# Reshaping a nanobody against a regulator of ribonuclease activity B domain

The starting design is a nanobody that lies across the strands of a regulator of ribonuclease activity B domain-containing protein from Pseudomonadota and reaches onto a helix. Every structure and outcome here comes from comparing computed models, not from measurement.

Target: MISFNLKADEIKSDSDFPDDENGRVLLQMKERGDDLSKPRKIDFVVIFLNHSSAELFASHFKKLGYEVIINNSKTIDTHPWDVIIQKNMIPTHRDITVFEDELGEYAATMSGRTDGWGGFVQQK

Starting nanobody: QVQLQESGGGLVQPGGSLRLSCAASGFTGRPSTMSWVRQAPGEGREWVSSIITRPGTIYYADSVKGRFTIARDNVKNTLYLLMDSLKSDDTAVYYCAKAFFYSGDIIQYDYWGQGTQVTVSS

In silico complex, binder last:
């Protein structure tokens, strides 16, 4: 039985904001006034132990047409190399999560992993 | 849980320098904007400077550009504000703040520190 309160200020379905990390981030963006229906450049972060893995990963996505930045951020001691994949998109939970999974699956072949995403707020 | 703790404030003469620190704990490593925001007595909060943690892009308010330097030590997870050529107008409580991935014009921060007092007085 999944029945929610349907009074005048109806609580919206969780299908747009599932109870996972991405859903919580997207809900926070919306609550702060972000118009999530507008496309924007989203930065997806993938992290690696060594520069050569970061370069190979970056080269793959550059060949696919993405803008890619490599940075030695040292934010995570075990994975100090960032590869930032920039994608212009509407940031829906599904599309964010699907792309993160794609990045993560390929990164895992090189002992890398995803480390989040972000983008600029878009006003109504 | 993310916690932000500022330190390094104090009393300094005009033309002097201070270095503020903001220790972040509970941080997950996700991309974010970290900022310094100040509040002078009887005034609203004024944005000072921001760094987007990845790729490290830096922004300054015009009022501090050329005098203040923001930096982040990724290993220590600490944000710094090096303040040079201090003026009486710089007297304020300085807050460290963190938000989801935004440019330097951030409307709302998700986390705030307790603040550190900077007083510039002759």

Numbering is sequential along each chain, not by an antibody scheme. The binder's Arg30 (CDR1) forms a salt bridge with target Glu21, its Arg54 (CDR2) with target Asp82 and Asp115, and its Asp110 (CDR3) with target Arg32. Each trial is compared with the parent sequence, the best design so far.

## 1. R54V, A99Q, F101Y

Besides its salt bridges, Arg54 rests on target Val45 and Thr75. In CDR3, Ala99 has no steady contact and Phe101 grazes target Gly119. Where does this variant land relative to the parent sequence?

It is predicted to land below it. No reliable pose emerges, so blaming the lost positive charge is only an inference.

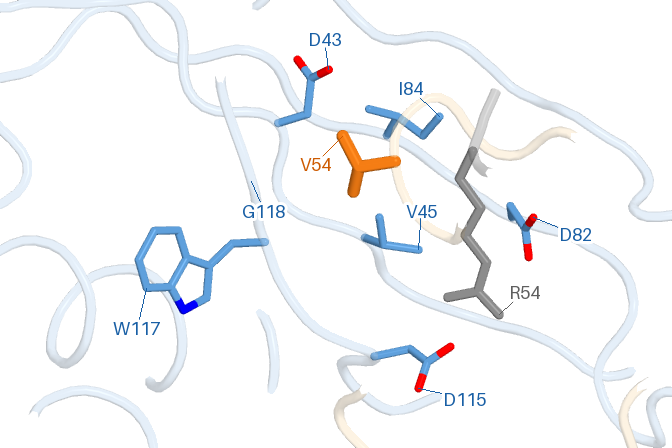
R54V near target Asp82 and Asp115, with the old side chain gray, the new one orange and target residues blue. Dashes in these pictures mark polar contacts in a single prediction; some don't hold up in repeat predictions, and the text doesn't count them.

## 2. T28G, F100L, G104R

Thr28 in CDR1 brushes target Asp115, Phe100 leans on target Gln28, and Gly104 has no regular partner. Which binds more tightly, variant or parent sequence?

The variant, by a large predicted margin, and all three replacements carry forward. Leu100 only grazes target Val25 and Gln28, while Gly28 and Arg104 hold nothing steadily, so these contacts leave the gain unexplained.

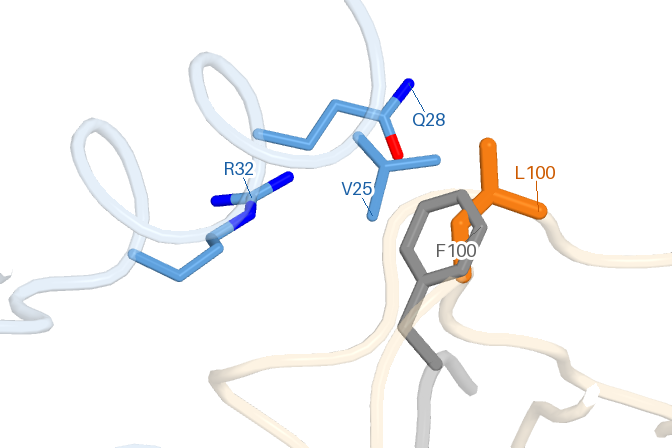
F100L beside target Val25, Gln28 and Arg32.

## 3. G29K, R104V, Q108E

Gly29 skims target Asp115, Arg104 is unengaged, and Gln108 hydrogen-bonds to the backbone of target Arg32. Would these replacements change binding?

Essentially no, by prediction, and the parent sequence stays. Lys29 lies against target Thr75 and Ile76, and Glu108 forms a salt bridge with target Arg32, without net benefit.

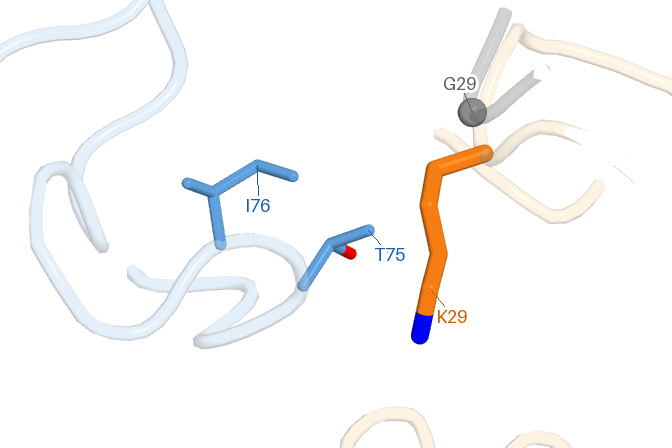
G29K beside target Thr75 and Ile76.

## 4. R30K, R54G, I107L

Arg30 and Arg54 hold their acidic partners, while Ile107 has no steady contact. Where does this variant rank?

Far below the parent sequence, as computed. Lys30 keeps the bridge to target Glu21 and Leu107 stays unengaged. Gly54 loses both bridges, the likeliest cause, and neighbouring Pro55 leaves target Ile84.

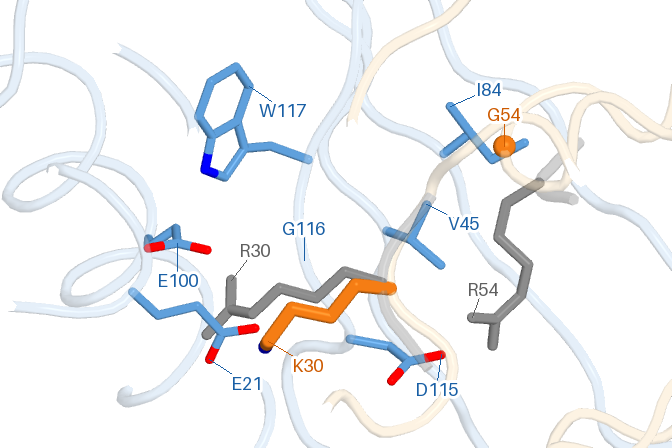
R30K and R54G with target Glu21, Val45 and Asp115.

## 5. R30G, L100H, F101L

Arg30 pairs with target Glu21, Leu100 grazes the helix, and Phe101 now nestles against target Gln28, Met29, Arg32 and Val121. Which holds tighter, variant or parent sequence?

Neither; they are modelled as equivalent, so nothing carries forward. Gly30 gives up the salt bridge, His100 brushes target Gln28, and Leu101 retains target Met29 and Val121. That bridge appears dispensable, though a new bond from the binder's Gln108 backbone to target Arg32 may compensate.

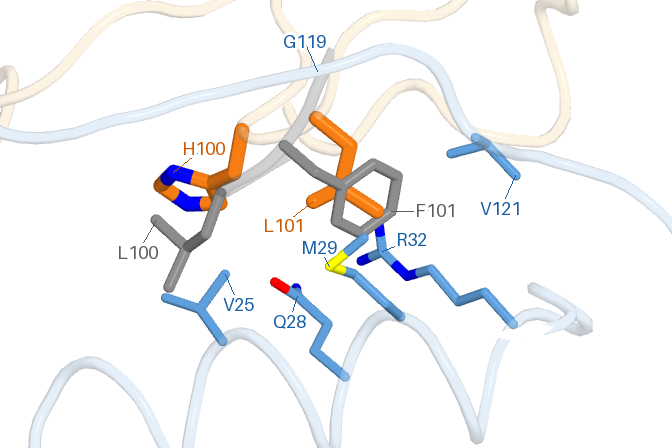
F101L and L100H beside target Gln28, Met29 and Val121.

## 6. R30Y, P31N

Next to Arg30 and its salt bridge, Pro31 sits on target Val45, Gly116 and Trp117. Would replacing both alter binding?

Yes, it is predicted to be far weaker, with no dependable pose. Since losing Arg30 is tolerated in trial 5, suspicion falls on tyrosine's bulk or the loss of proline's rigid, nonpolar ring.

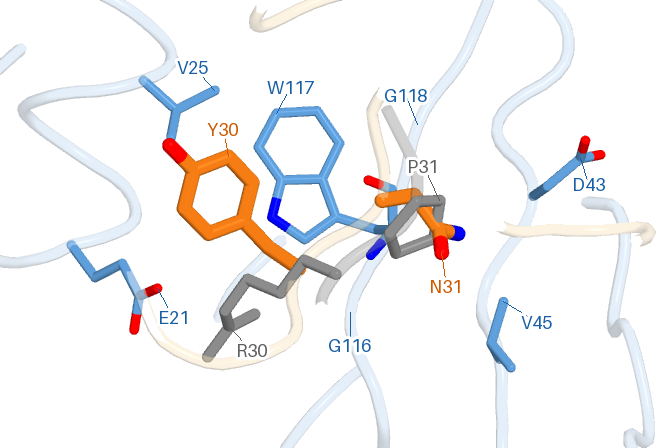
R30Y and P31N near target Glu21, Val45 and Trp117.

## 7. G29L, S103G, D110N

Gly29 skims target Asp115, Ser103 brushes target Phe120, and Asp110 pairs with target Arg32. Where does this combination land?

Far below the parent sequence in the predictions. Leu29 settles on target Ile76 and Asp115, and Gly103 still brushes target Phe120, but Pro55 leaves target Ile84. Neutral Asn110 cannot keep the salt bridge, a plausible source of the loss.

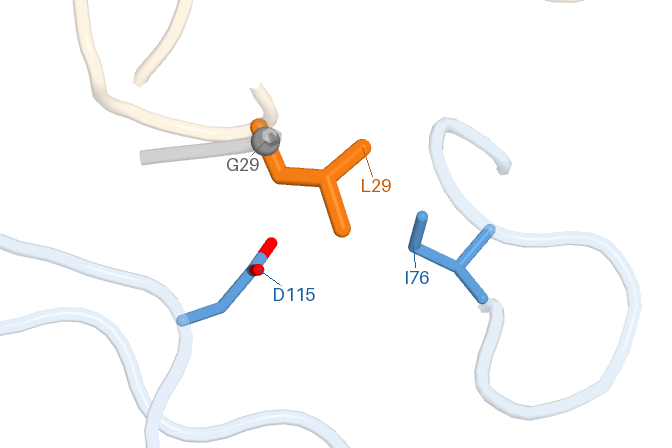
G29L beside target Ile76 and Asp115.

## 8. G29K, R104S, Q108E

Again Gly29 skims target Asp115, Arg104 lacks a partner, and Gln108 bonds to target Arg32. Does the variant or the parent sequence bind more tightly?

The parent sequence, by a wide computed margin, and the variant cannot be placed reliably. Only serine instead of valine at 104 separates it from trial 3. Contacts do not explain this, though loop shape might.

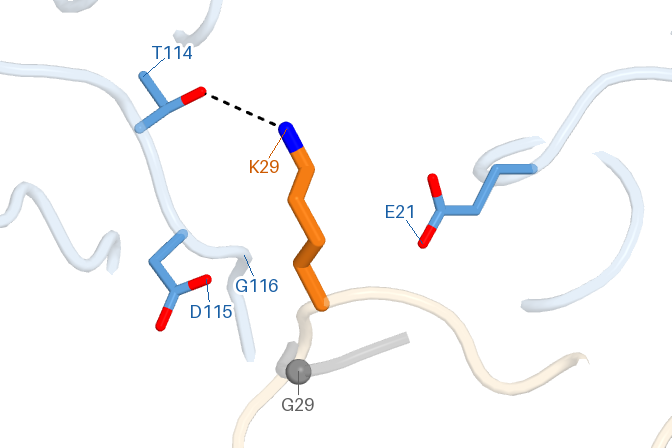
G29K with target Glu21, Thr114 and Asp115.

## 9. R54Q, Y59D, D110G

Arg54 and Asp110 carry salt bridges, and Tyr59 in CDR2 lightly touches target Phe120. Would this variant bind any differently?

Yes, far more weakly by prediction, and in another pose. Gln54 grazes target Arg113 and Thr114, while Asp59 and Gly110 find no steady partners. Removing both charged anchors probably lets the binder shift.

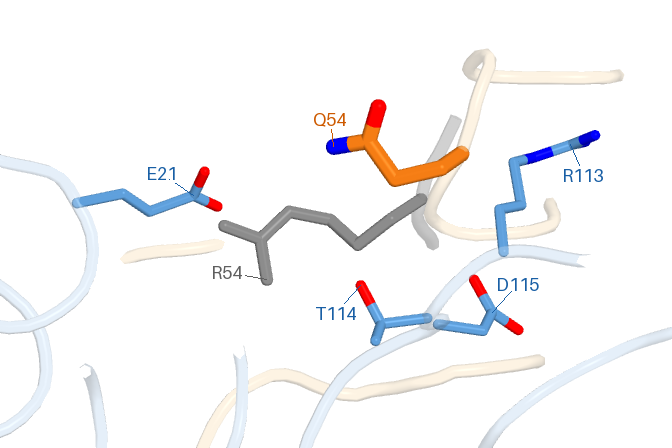
R54Q near target Arg113 and Thr114, with the old binder laid onto the new pose.

## 10. S103R, Q108F

Ser103 brushes target Phe120, and Gln108 bonds to the backbone of target Arg32. How does this pair place against the parent sequence?

Below it, as modelled. Arg103 merely skims target Phe120 and Val121, as Phe108 does target Arg32 and Gln123. A hydrogen bond seems to be traded for little packing.

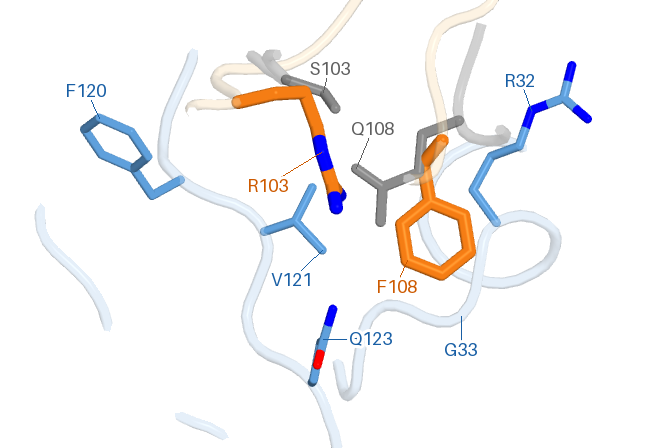
Q108F and S103R near target Arg32, Phe120 and Gln123.

## 11. Q108Y, D110N, Y111S

Gln108 and Asp110 both hold target Arg32, while Tyr111 has no lasting contact. Which is the tighter binder, variant or parent sequence?

The parent sequence is predicted to be much tighter. The variant has no trustworthy pose, but sharing D110N with trial 7 suggests that the negative charge matters.

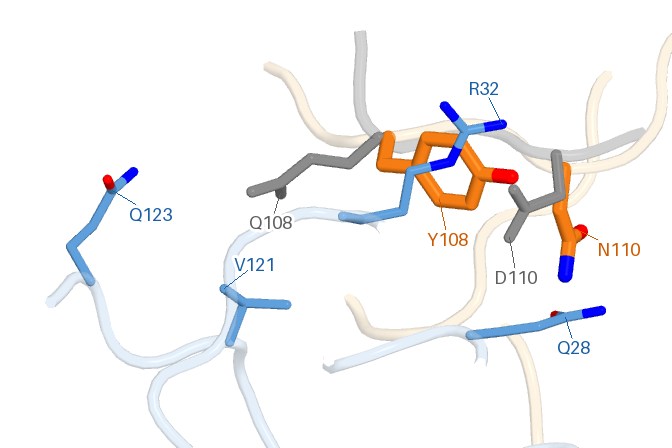
Q108Y and D110N near target Arg32, with the variant laid onto the earlier design's pose.

## 12. R54L, F101N, Y109K

Arg54 bridges the target's two aspartates, Phe101 lies against its helix, and Tyr109 grazes its Arg32. Would binding change?

Yes, it is expected to weaken greatly, and the pose is uncertain. Leucine cannot pair with acids and asparagine offers little nonpolar surface, so either could contribute.

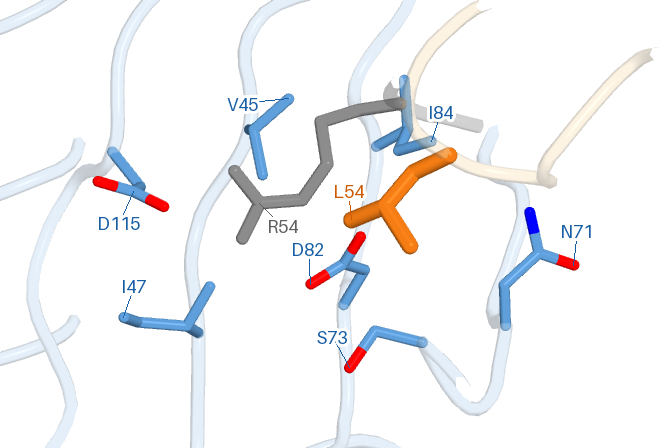
R54L near target Val45, Asp82 and Asp115, with the variant laid onto the earlier design's pose.

## 13. P31N, R54Y, D110Q

Pro31 rests on the target's strands, while Arg54 and Asp110 make their salt bridges. Where does this variant stand?

Its computed rank is far below the parent sequence, without a credible pose. All three positions figure in earlier losses, and their shares cannot be separated.

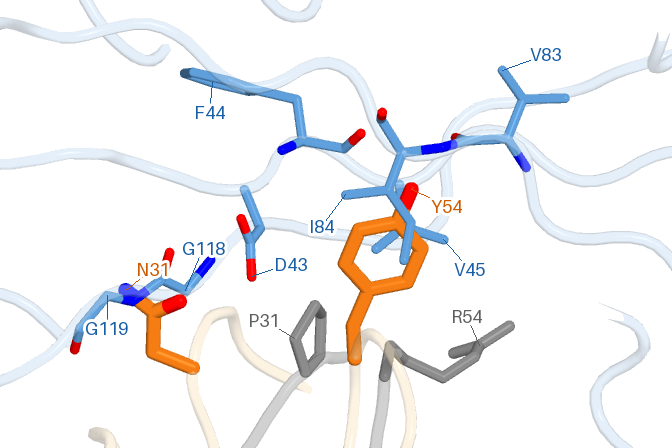
R54Y and P31N near target Val45 and Ile84, with the variant laid onto the earlier design's pose.

## 14. Y59M, Y102F

Tyr59 brushes target Phe120. Tyr102 covers target Gly118 through Phe120, hydrogen-bonds to target Asp43, and pairs backbones with target Gly119. Which binds more tightly, variant or parent sequence?

The variant is predicted to, and it becomes the parent sequence. Flexible Met59 presses against target Phe120, perhaps fitting better than a ring. Phe102 keeps the packing, loses the side-chain hydrogen bond, and pairs backbones with target Val121 instead. Neither replacement can be credited alone.

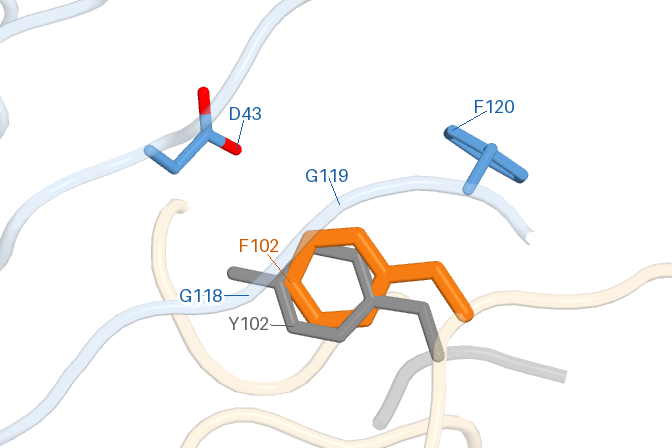
Y102F beside target Asp43, Gly119 and Phe120.

## 15. F102Y, I107D, Q108W

Phe102 covers target Asp43 and Gly118 through Phe120, Ile107 is unengaged, and Gln108 bonds to target Arg32. Would these replacements make a difference?

Yes, predicted binding strengthens, and all three carry forward. Tyr102 regains its bond to target Asp43, and Asp107 grazes target Arg32. Trp108 lies on target Arg32 and Val121, bonding to that arginine through its own backbone. The restored hydroxyl and the broad indole may both help.

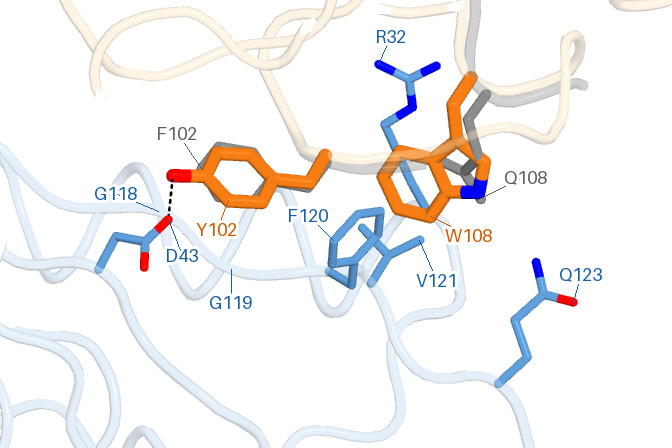
F102Y and Q108W with target Arg32, Asp43 and Val121.

## 16. Y102S, W108Y

Tyr102 holds target Asp43 and Gly118 through Val121, while Trp108 covers target Arg32 and Val121. Where does this variant land?

Far below the parent sequence, by prediction. Tyr108 keeps tryptophan's partners, but Ser102 retains only target Phe120 and the backbone bond to target Val121. Serine is probably too short to fill the site.

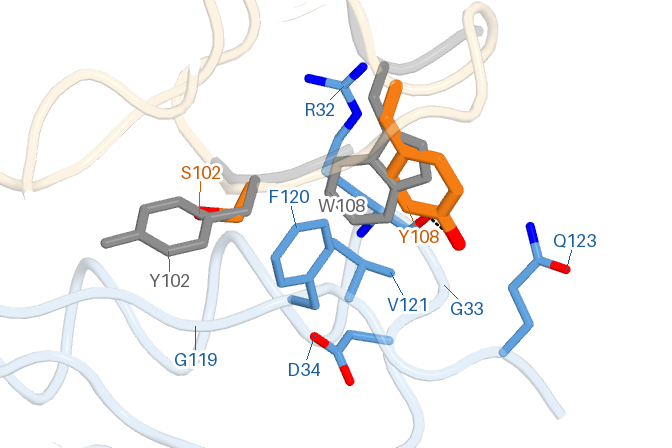
W108Y and Y102S near target Arg32, Phe120 and Val121.

## What the target wants

The best design, from trial 15, is predicted to bind far better than the start and carries T28G, Y59M, F100L, G104R, I107D and Q108W.

Final nanobody: QVQLQESGGGLVQPGGSLRLSCAASGFGGRPSTMSWVRQAPGEGREWVSSIITRPGTIMYADSVKGRFTIARDNVKNTLYLLMDSLKSDDTAVYYCAKALFYSRDIDWYDYWGQGTQVTVSS

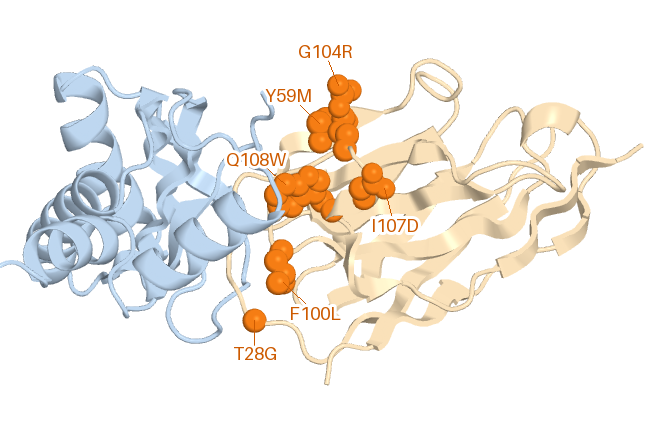
The final complex, with the target pale blue, the binder pale orange and side chains that differ from the start as orange spheres.

Because replacements come in groups, lessons about single positions are inferences. The predictions favor two charged anchors on the binder: Arg54 facing target Asp82 and Asp115, and Asp110 facing target Arg32. They also favor compact Pro31 on the strands and an aromatic ring at 102 over target Gly118 through Phe120. Around these, the favored designs place a nonpolar residue at 101 against the helix, methionine at 59 on target Phe120, and tryptophan at 108 across target Arg32 and Val121.

The binder's Arg30 salt bridge looks more negotiable. The models argue against neutralizing either anchor, putting small polar residues at 31 or 102, and assuming that a position without contacts, such as 104, is free to change.